The sporulation protein YabP, from Bacillota, offers a binder an awkward surface. Its exposed strands set greasy side chains among acidic ones, with more acid in the neighboring loops. A partner has to cover the greasy patches without bringing negative charge too close to the acids, and it must also satisfy the polar backbone. The binder here is a small three-helix protein. Every structure and every verdict below was computed, with binding judged from modelled complexes, and nothing was measured in a lab.

Target, YabP: MGYDNERPAPHHVVLEERGSLSISGVNDVESFDDRSVTMTTVAGTMVVSGEGLHIEKFSMDGGDLRVEGKINAITYEDDRPGESAGFFSRLFR

Starting binder: SIPEKEIEFIHRLLVKGIEKGREIEFIRLEAIRILSNFVPPEQLEYVERVVEELLEEAKEEVKANN

A model of the two together, with the target as the first chain:
């Protein structure tokens, strides 16, 4: 069962006690501060909203991200109205 | 050794921290914590030097952007 090494990593999101968020399948962290963390994942762009957020661990090669703080929301932004989301930004060039 | 992509991420983390006016010592320690996961404990001084260099680069970048 080793023939699917080229497949994207699974995307799991685990929230514990609304204070520790572990995310897999992360490709990159695009922006972050104490109120939000925005990342690209194999399942799309994901935004974590909260208070007192900080990154505890991030492995770029493993695609593992751990965010600590008070978690308010986890949102995927594939179809943001008014921004003509990711695919179409290439058309404006 | 520490992967190049982790170095680039730490640089972004430090730039953002400085732009938001966070305490330098806190963002320095956060960077050290993250990068120390990639080296054995006896190499902590190396990680501290890497972070110090990245922090100076981040300070210059924020200054240049203002």
């Amino acid at each position: 069962m080793g023939y699917d090494n080229e497949r994207p990593a699974p995307h799991h999101v685990v929230l514990e006690e609304r204070g520790s968020l572990s995310i897999s399948g992360v490709n990159d962290v695009e922006s972050f501060d104490d109120r939000s963390v925005t990342m690209t994942t194999v399942a799309g762009t994901m935004v974590v909203s909260g208070e007192g957020l900080h990154i505890e661990k991030f492995s770029m090669d493993g695609g593992d991200l751990r965010v600590e703080g008070k978690i308010n929301a986890i949102t995927y932004e594939d179809d943001r109205p008014g921004e003509s989301a990711g695919f179409f930004s290439r058309l404006f060039r | 050794s520490i992967p190049e992509k982790e170095i680039e991420f730490i640089h972004r983390l430090l730039v953002k921290g400085i732009e938001k006016g966070r305490e330098i010592e806190f963002i320095r320690l956060e960077a050290i914590r993250i990068l120390s996961n990639f080296v054995p404990p006896e190499q902590l001084e190396y990680v501290e030097r890497v972070v110090e260099e990245l922090l100076e680069e981040a300070k210059e970048e924020v200054k240049a952007n203002n």

The starting binder had no predicted pose reliable enough to read contacts from. It served as the first baseline.

## Variant 1: R12L/I34V

R12L on helix 1 swapped a positive side chain for a greasy one, and I34V on helix 2 trimmed a greasy one slightly. This variant was predicted to bind more weakly than the baseline, which stayed as it was. Neither protein had a trustworthy pose, so the contacts can't explain the result.

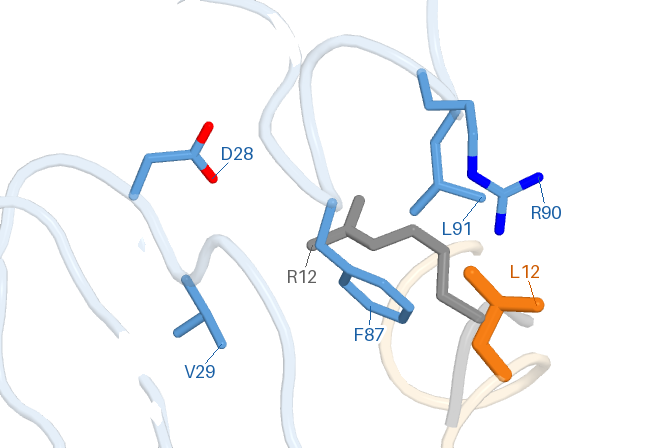
R12L in close-up, with the old side chain in gray, the new one in orange, and target residues including Asp28 and Val29 in blue. In every panel, a dashed line is a polar contact in that particular model; a bond that most other predictions lack is treated as absent in the text.

## Variant 2: E6Q/E30A/E61Y

These mutations removed one acid from each helix: Glu6 on helix 1, Glu30 on helix 2 and Glu61 on helix 3. The variant was predicted to bind more tightly and became the new baseline. In its pose, the Gln6 side chain hydrogen-bonded to the backbone of the target's Phe58 and Met60, and Ala30 packed against the target's Phe32. Tyr61 made no steady contact. Shedding negative charge probably suits such an acidic site, but the three mutations came together and can't be ranked.

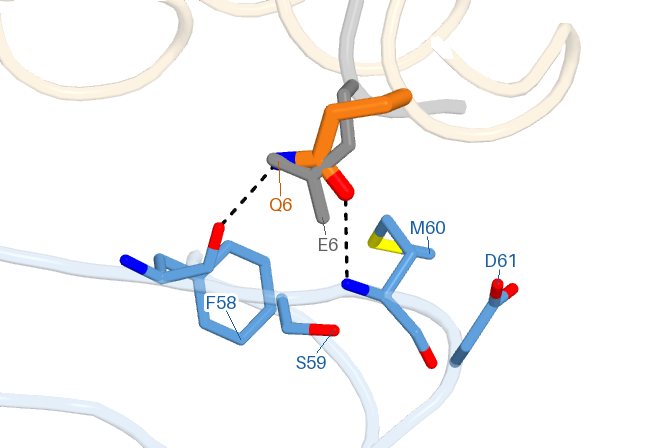
E6Q in close-up, near the target's Phe58, Ser59, Met60 and Asp61.

## Variant 3: K5E/E53R/K59L

K5E reversed a charge on helix 1, while E53R and K59L altered helix 3. The model expected weaker binding, so the baseline held. Lys5 had only grazed the target's Met60 and Asp61. Glu5 packed on Met60 and hydrogen-bonded to the backbone of Asp61, yet it also brought its negative charge close to that acid. This repulsion may have outweighed the gains, including a new salt bridge from the binder's Lys16 to the target's Glu30. Positions 53 and 59 had no steady target contact before or after.

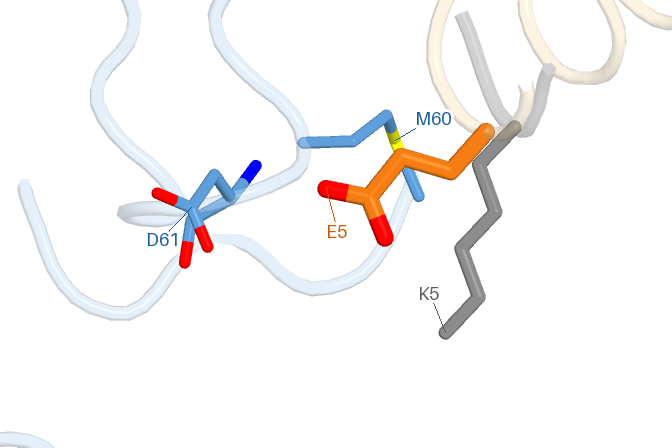
K5E in close-up, beside the target's Met60 and Asp61.

## Variant 4: K5E/I24L

K5E appeared again, now with I24L, a swap of similar greasy residues on helix 2. This variant too was predicted to bind more weakly, leaving the baseline in place. Glu5 again hydrogen-bonded to the backbone of Asp61 with like charges close together. Elsewhere, Lys16 gained a salt bridge with the target's Asp28 but lost its hydrogen bond to the backbone of Glu30. The binder's Ile34 and Phe38 also lost their packing on Phe58 and Ser59. Residue 24 touched nothing steadily in either form, so charge repulsion at position 5 is the likelier problem, though not a proven one.

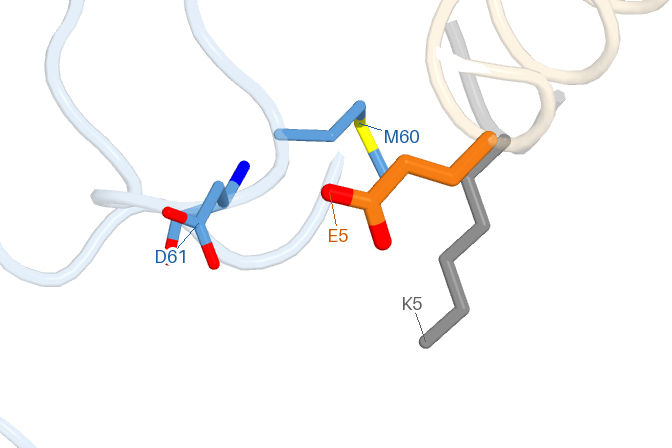
K5E in close-up, as modelled alongside I24L, with the target's Met60 and Asp61.

## Variant 5: K5L/F9R/I34L

Here K5L and F9R changed helix 1, and I34L changed helix 2. Predicted binding was far weaker, no reliable pose remained, and the baseline was kept. In the baseline, Phe9 packed against the target's Val29, Phe58 and Met60, while Ile34 covered Ile55 and Phe58. A charged arginine is a poor replacement for an aromatic ring in a greasy pocket, which may account for much of the loss, but the variant doesn't separate the three mutations.

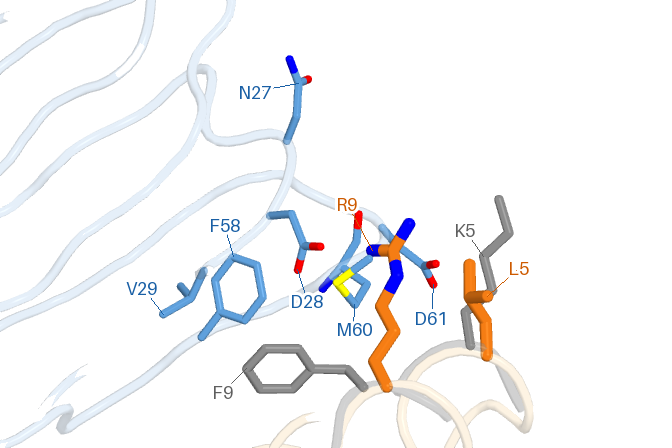
F9R and K5L laid onto the earlier design's pose, near the target's Val29, Phe58, Met60 and Asp61.

## Variant 6: P3R/R22K/R33E

P3R fell in the leading loop, R22K in the loop between helices 1 and 2, and R33E on helix 2. The variant was predicted to bind far more weakly, again with no dependable pose, so the baseline stood. Pro3 had merely brushed Asp61. Arg22 had formed a salt bridge with the target's Asp33 and hydrogen-bonded to the backbone of Phe32, and Arg33 had paired with Glu56. Putting a glutamate opposite Glu56 would replace attraction with repulsion, a plausible contributor to the collapse.

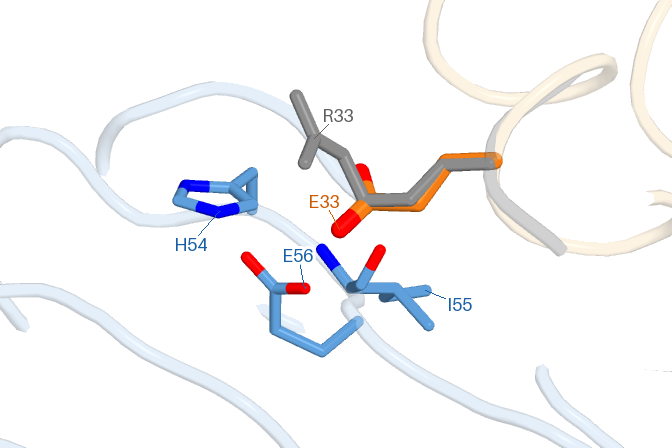
R33E laid onto the earlier design's pose, facing the target's His54, Ile55 and Glu56.

## Variant 7: A30R/R33S

Both mutations sat on helix 2: A30R added a long charged side chain, and R33S removed one. Much weaker binding was predicted, the pose was lost, and the baseline didn't change. Ala30 had packed on the target's Phe32, while Arg33 had packed on His54 and Glu56 and formed a salt bridge with the latter. Serine carries no charge to pair with Glu56, and arginine may be too bulky beside Phe32. Either change could be to blame.

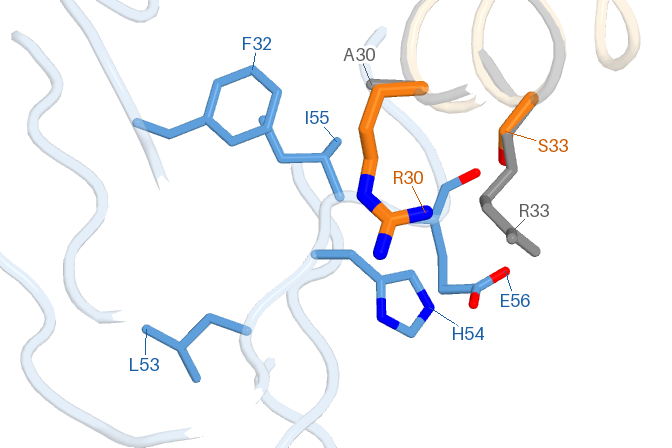
A30R and R33S laid onto the earlier design's pose, near the target's Phe32, His54 and Glu56.

## Variant 8: K5V/K16Y

K5V and K16Y each took a positive charge off helix 1. The result was a prediction of far weaker binding without a credible pose, and the baseline remained. Lys5 had made only slight contact with Met60 and Asp61, but Lys16 had packed on the target's Glu30 and hydrogen-bonded to its backbone. Losing two positive charges near acidic residues is a reasonable explanation, with the share of each unknown.

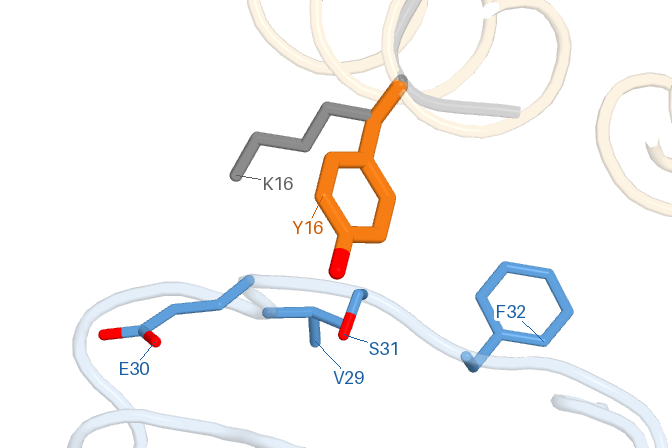
K16Y laid onto the earlier design's pose, near the target's Val29, Glu30 and Phe32.

## Variant 9: Q6M/I34Y/F38T

Q6M changed helix 1, while I34Y and F38T changed helix 2. This combination was predicted to bind far more weakly, with no pose to trust, so the baseline carried on. Gln6 had hydrogen-bonded to the backbone of Phe58 and Met60, something a methionine side chain can't readily replace. Ile34 had packed on Ile55 and Phe58, and Phe38 on Ser59. The lost hydrogen bonding may matter, but all three contacts were disturbed at once.

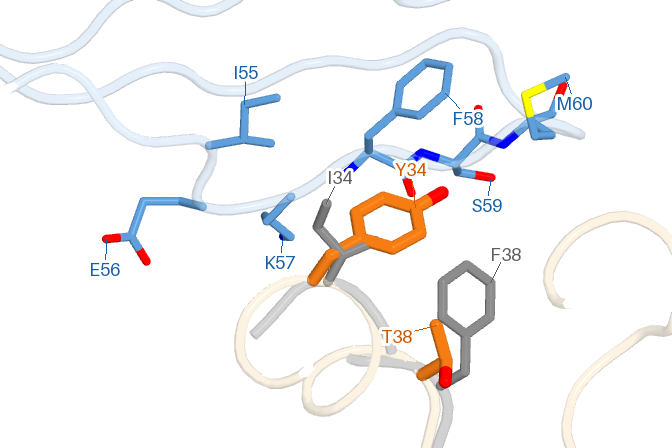
I34Y and F38T laid onto the earlier design's pose, near the target's Ile55, Lys57, Phe58 and Ser59.

## Variant 10: F9L/R12L/R33K

F9L and R12L altered helix 1, and R33K altered helix 2. Binding was predicted to be far weaker, and the baseline was retained. No reliable pose survived to show new contacts. Before the change, Phe9 packed on Val29, Phe58 and Met60, Arg12 formed a salt bridge with the target's Asp28, and Arg33 formed one with Glu56. Lysine keeps the charge at position 33, so the clearest chemical losses are the ring at position 9 and the charge at position 12.

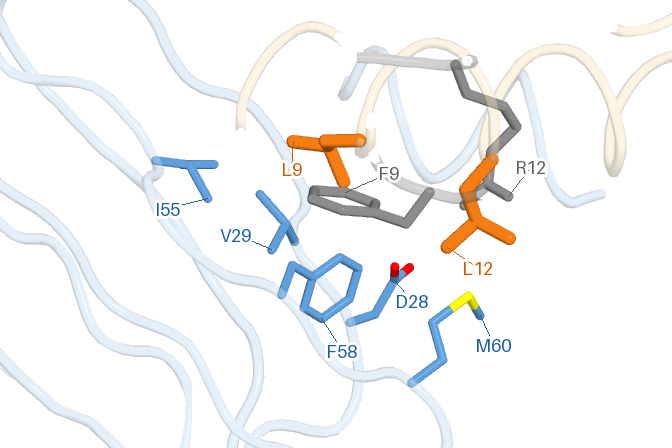
F9L and R12L in close-up, near the target's Asp28, Val29, Phe58 and Met60.

## Variant 11: L13I/F38Y

L13I, on helix 1, changed only the shape of a greasy side chain, while F38Y, on helix 2, added a hydroxyl to an aromatic one. Even so, the variant was predicted to bind far more weakly, its pose was no longer reliable, and the baseline stayed. Leu13 had packed on the target's Phe32 and Phe38 on Ser59. The earlier contacts don't explain why such modest changes cost so much.

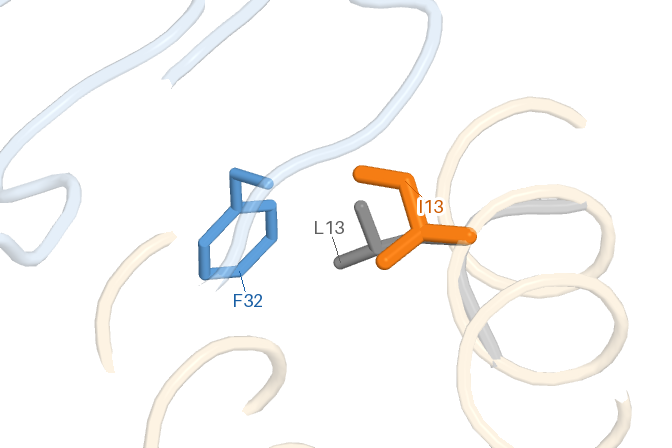
L13I laid onto the earlier design's pose, beside the target's Phe32.

## Variant 12: R12M/R22Y

R12M on helix 1 and R22Y in the following loop each replaced an arginine with an uncharged residue. Far weaker binding was predicted, with no confident placement, and the baseline was unchanged. Arg12 had paired with Asp28. Arg22 had paired with Asp33 and hydrogen-bonded to the backbone of Phe32. Giving up two salt bridges to target acids is the likely reason.

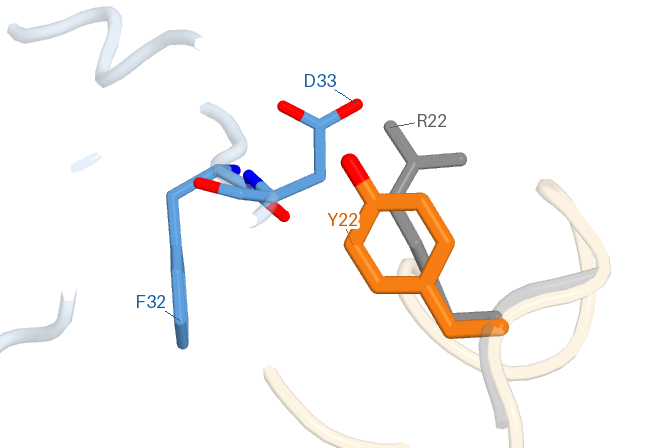
R22Y laid onto the earlier design's pose, near the target's Phe32 and Asp33.

## Variant 13: I10V/K20Q

Both mutations were on helix 1: I10V, away from steady target contact, and K20Q, where the lysine had packed on the target's Ser31. The variant was predicted to bind more tightly and became the baseline. Gln20 kept the Ser31 packing and added a hydrogen bond to the backbone of Glu30, while Lys16 lost its own bond there. Lys5 now packed on Met60, and Gln6 on Ser59 and Met60. Glutamine's polar side chain appears to suit this spot, though I10V may also have helped.

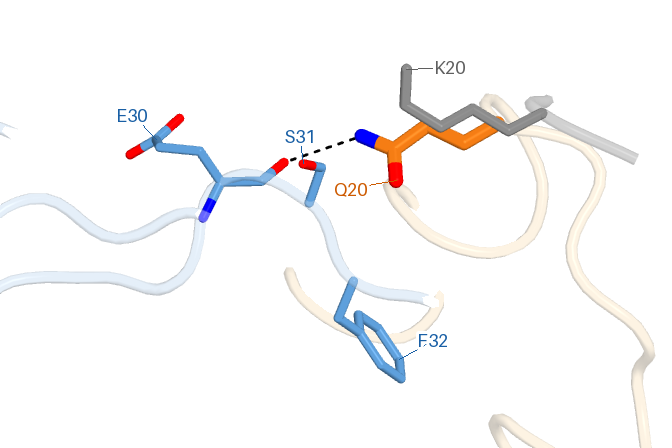
K20Q in close-up, near the target's Glu30, Ser31 and Phe32.

## Variant 14: A30S/F38Y

A30S and F38Y made two helix 2 positions more polar. Predicted binding was far weaker, and the baseline stayed put. This time a pose could be read: Ser30 only skimmed Phe32, where Ala30 had packed, and Tyr38 made slight contact with Phe58 and Ser59. Gln6 lost its packing on Ser59 and Met60, and Arg33 its packing on Glu56. Added polarity against a greasy surface may have loosened the fit, but the pair can't be split.

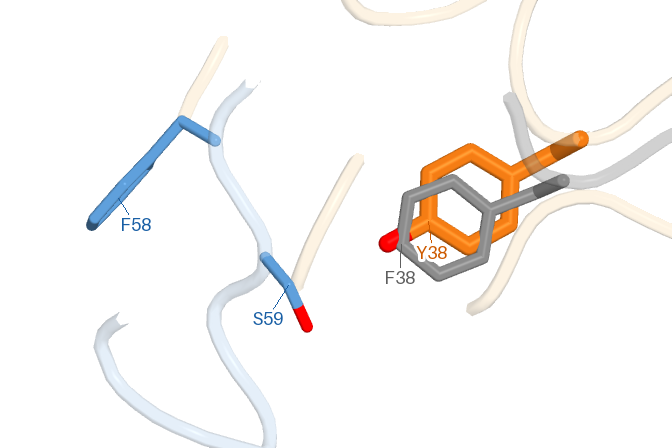
F38Y in close-up, near the target's Phe58 and Ser59.

## Variant 15: F9M/Q20Y/R22F

F9M and Q20Y changed helix 1, and R22F changed the loop after it. The model predicted far weaker binding and no dependable pose, so the baseline was kept. At stake were Phe9's packing on Val29, Phe58 and Met60, Gln20's hydrogen bond to the backbone of Glu30, and Arg22's salt bridge with Asp33. Phenylalanine can't replace that charge pairing, a likely part of the loss.

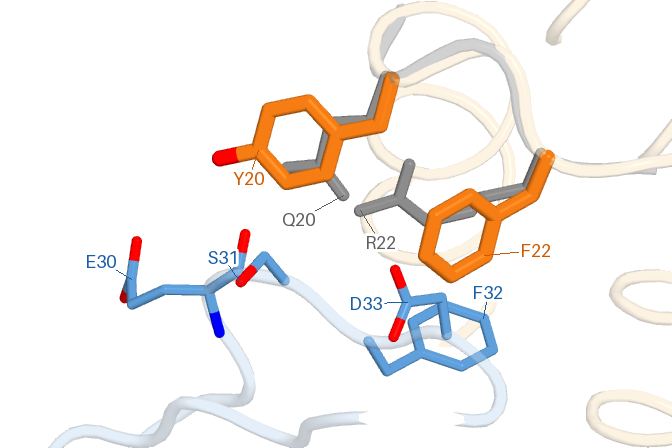
R22F and Q20Y laid onto the earlier design's pose, near the target's Glu30, Ser31, Phe32 and Asp33.

## Variant 16: E19R/E53R

E19R on helix 1 and E53R on helix 3 each turned a negative charge positive. Tighter binding was predicted, and this variant became the baseline. Neither position made steady target contact before or after, so the contacts don't explain the gain. A more positive binder facing an acidic site could be favored at longer range, but that remains a guess.

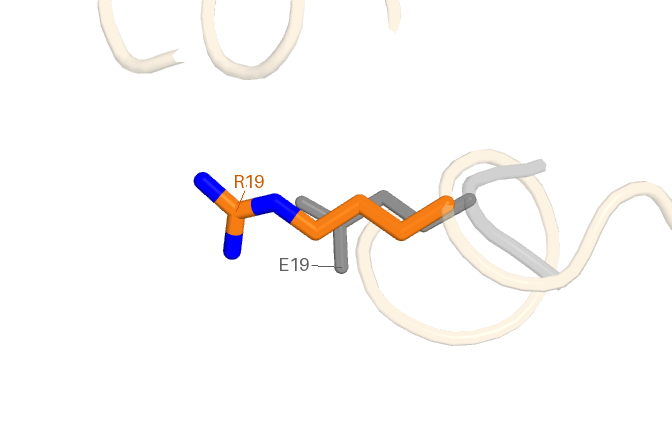
E19R in close-up, with no target residue near enough to be drawn.

## Variant 17: K16G/Q20L/N37V

K16G and Q20L changed helix 1, and N37V changed helix 2. The variant was predicted to bind far more weakly, without a reliable pose, and the baseline held. Lys16 had formed salt bridges with the target's Asp28 and Glu30, Gln20 had hydrogen-bonded to the backbone of Glu30, and Asn37 had packed on Lys57. Glycine has no side chain to reach those acids, and leucine can't make Gln20's hydrogen bond, so lost polar contacts are the probable cause.

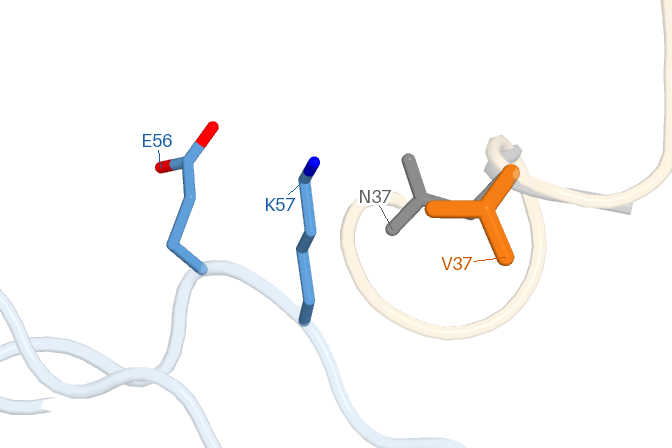
N37V laid onto the earlier design's pose, near the target's Glu56 and Lys57.

## What this target wants from a binder

The overall best was the E19R/E53R variant, which also carried E6Q/E30A/E61Y and I10V/K20Q. It was predicted to bind far more tightly than the starting design.

Final binder: SIPEKQIEFVHRLLVKGIRQGREIEFIRLAAIRILSNFVPPEQLEYVERVVERLLEEAKEYVKANN

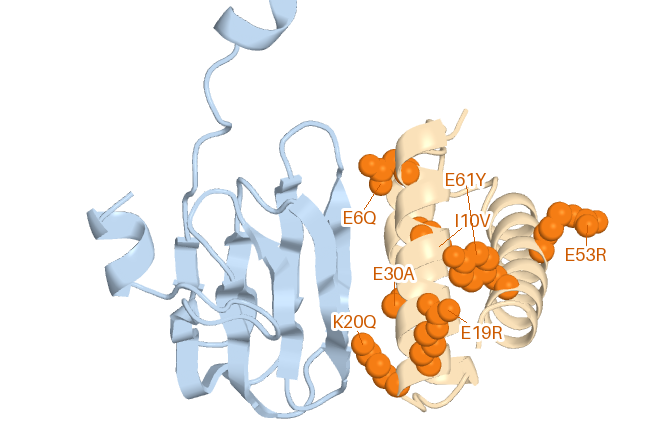
The whole final complex, with the target in pale blue, the binder in pale orange, and the side chains that differ from the start as orange spheres.

The predictions favor a greasy core ringed by positive charge. Phe9, Leu13, Phe26, Ile27, Ala30, Ile34 and Phe38 supply the core, covering parts of the target's Val29, Phe32, Ile55, Phe58 and Ser59. At position 9, arginine, leucine and methionine all appeared in losing variants, which favors keeping the aromatic ring. Position 30 seems to want something small and nonpolar.

Around that core, Arg12, Lys16, Arg22 and Arg33 pair with target acids. Lysine appeared in losing variants at both 22 and 33, so charge alone may not be enough there, though other mutations were always present. Gln6 and Gln20 suit the exposed backbone, where uncharged polar side chains can hydrogen-bond.

The main thing to avoid is negative charge near the target's acids, as with glutamate at positions 5 or 33. Next come greasy replacements for the arginines that form salt bridges, and polar additions to the packed core. Most mutations were tested in groups, so these are leanings from a model, and whether any of these designs really binds is unknown.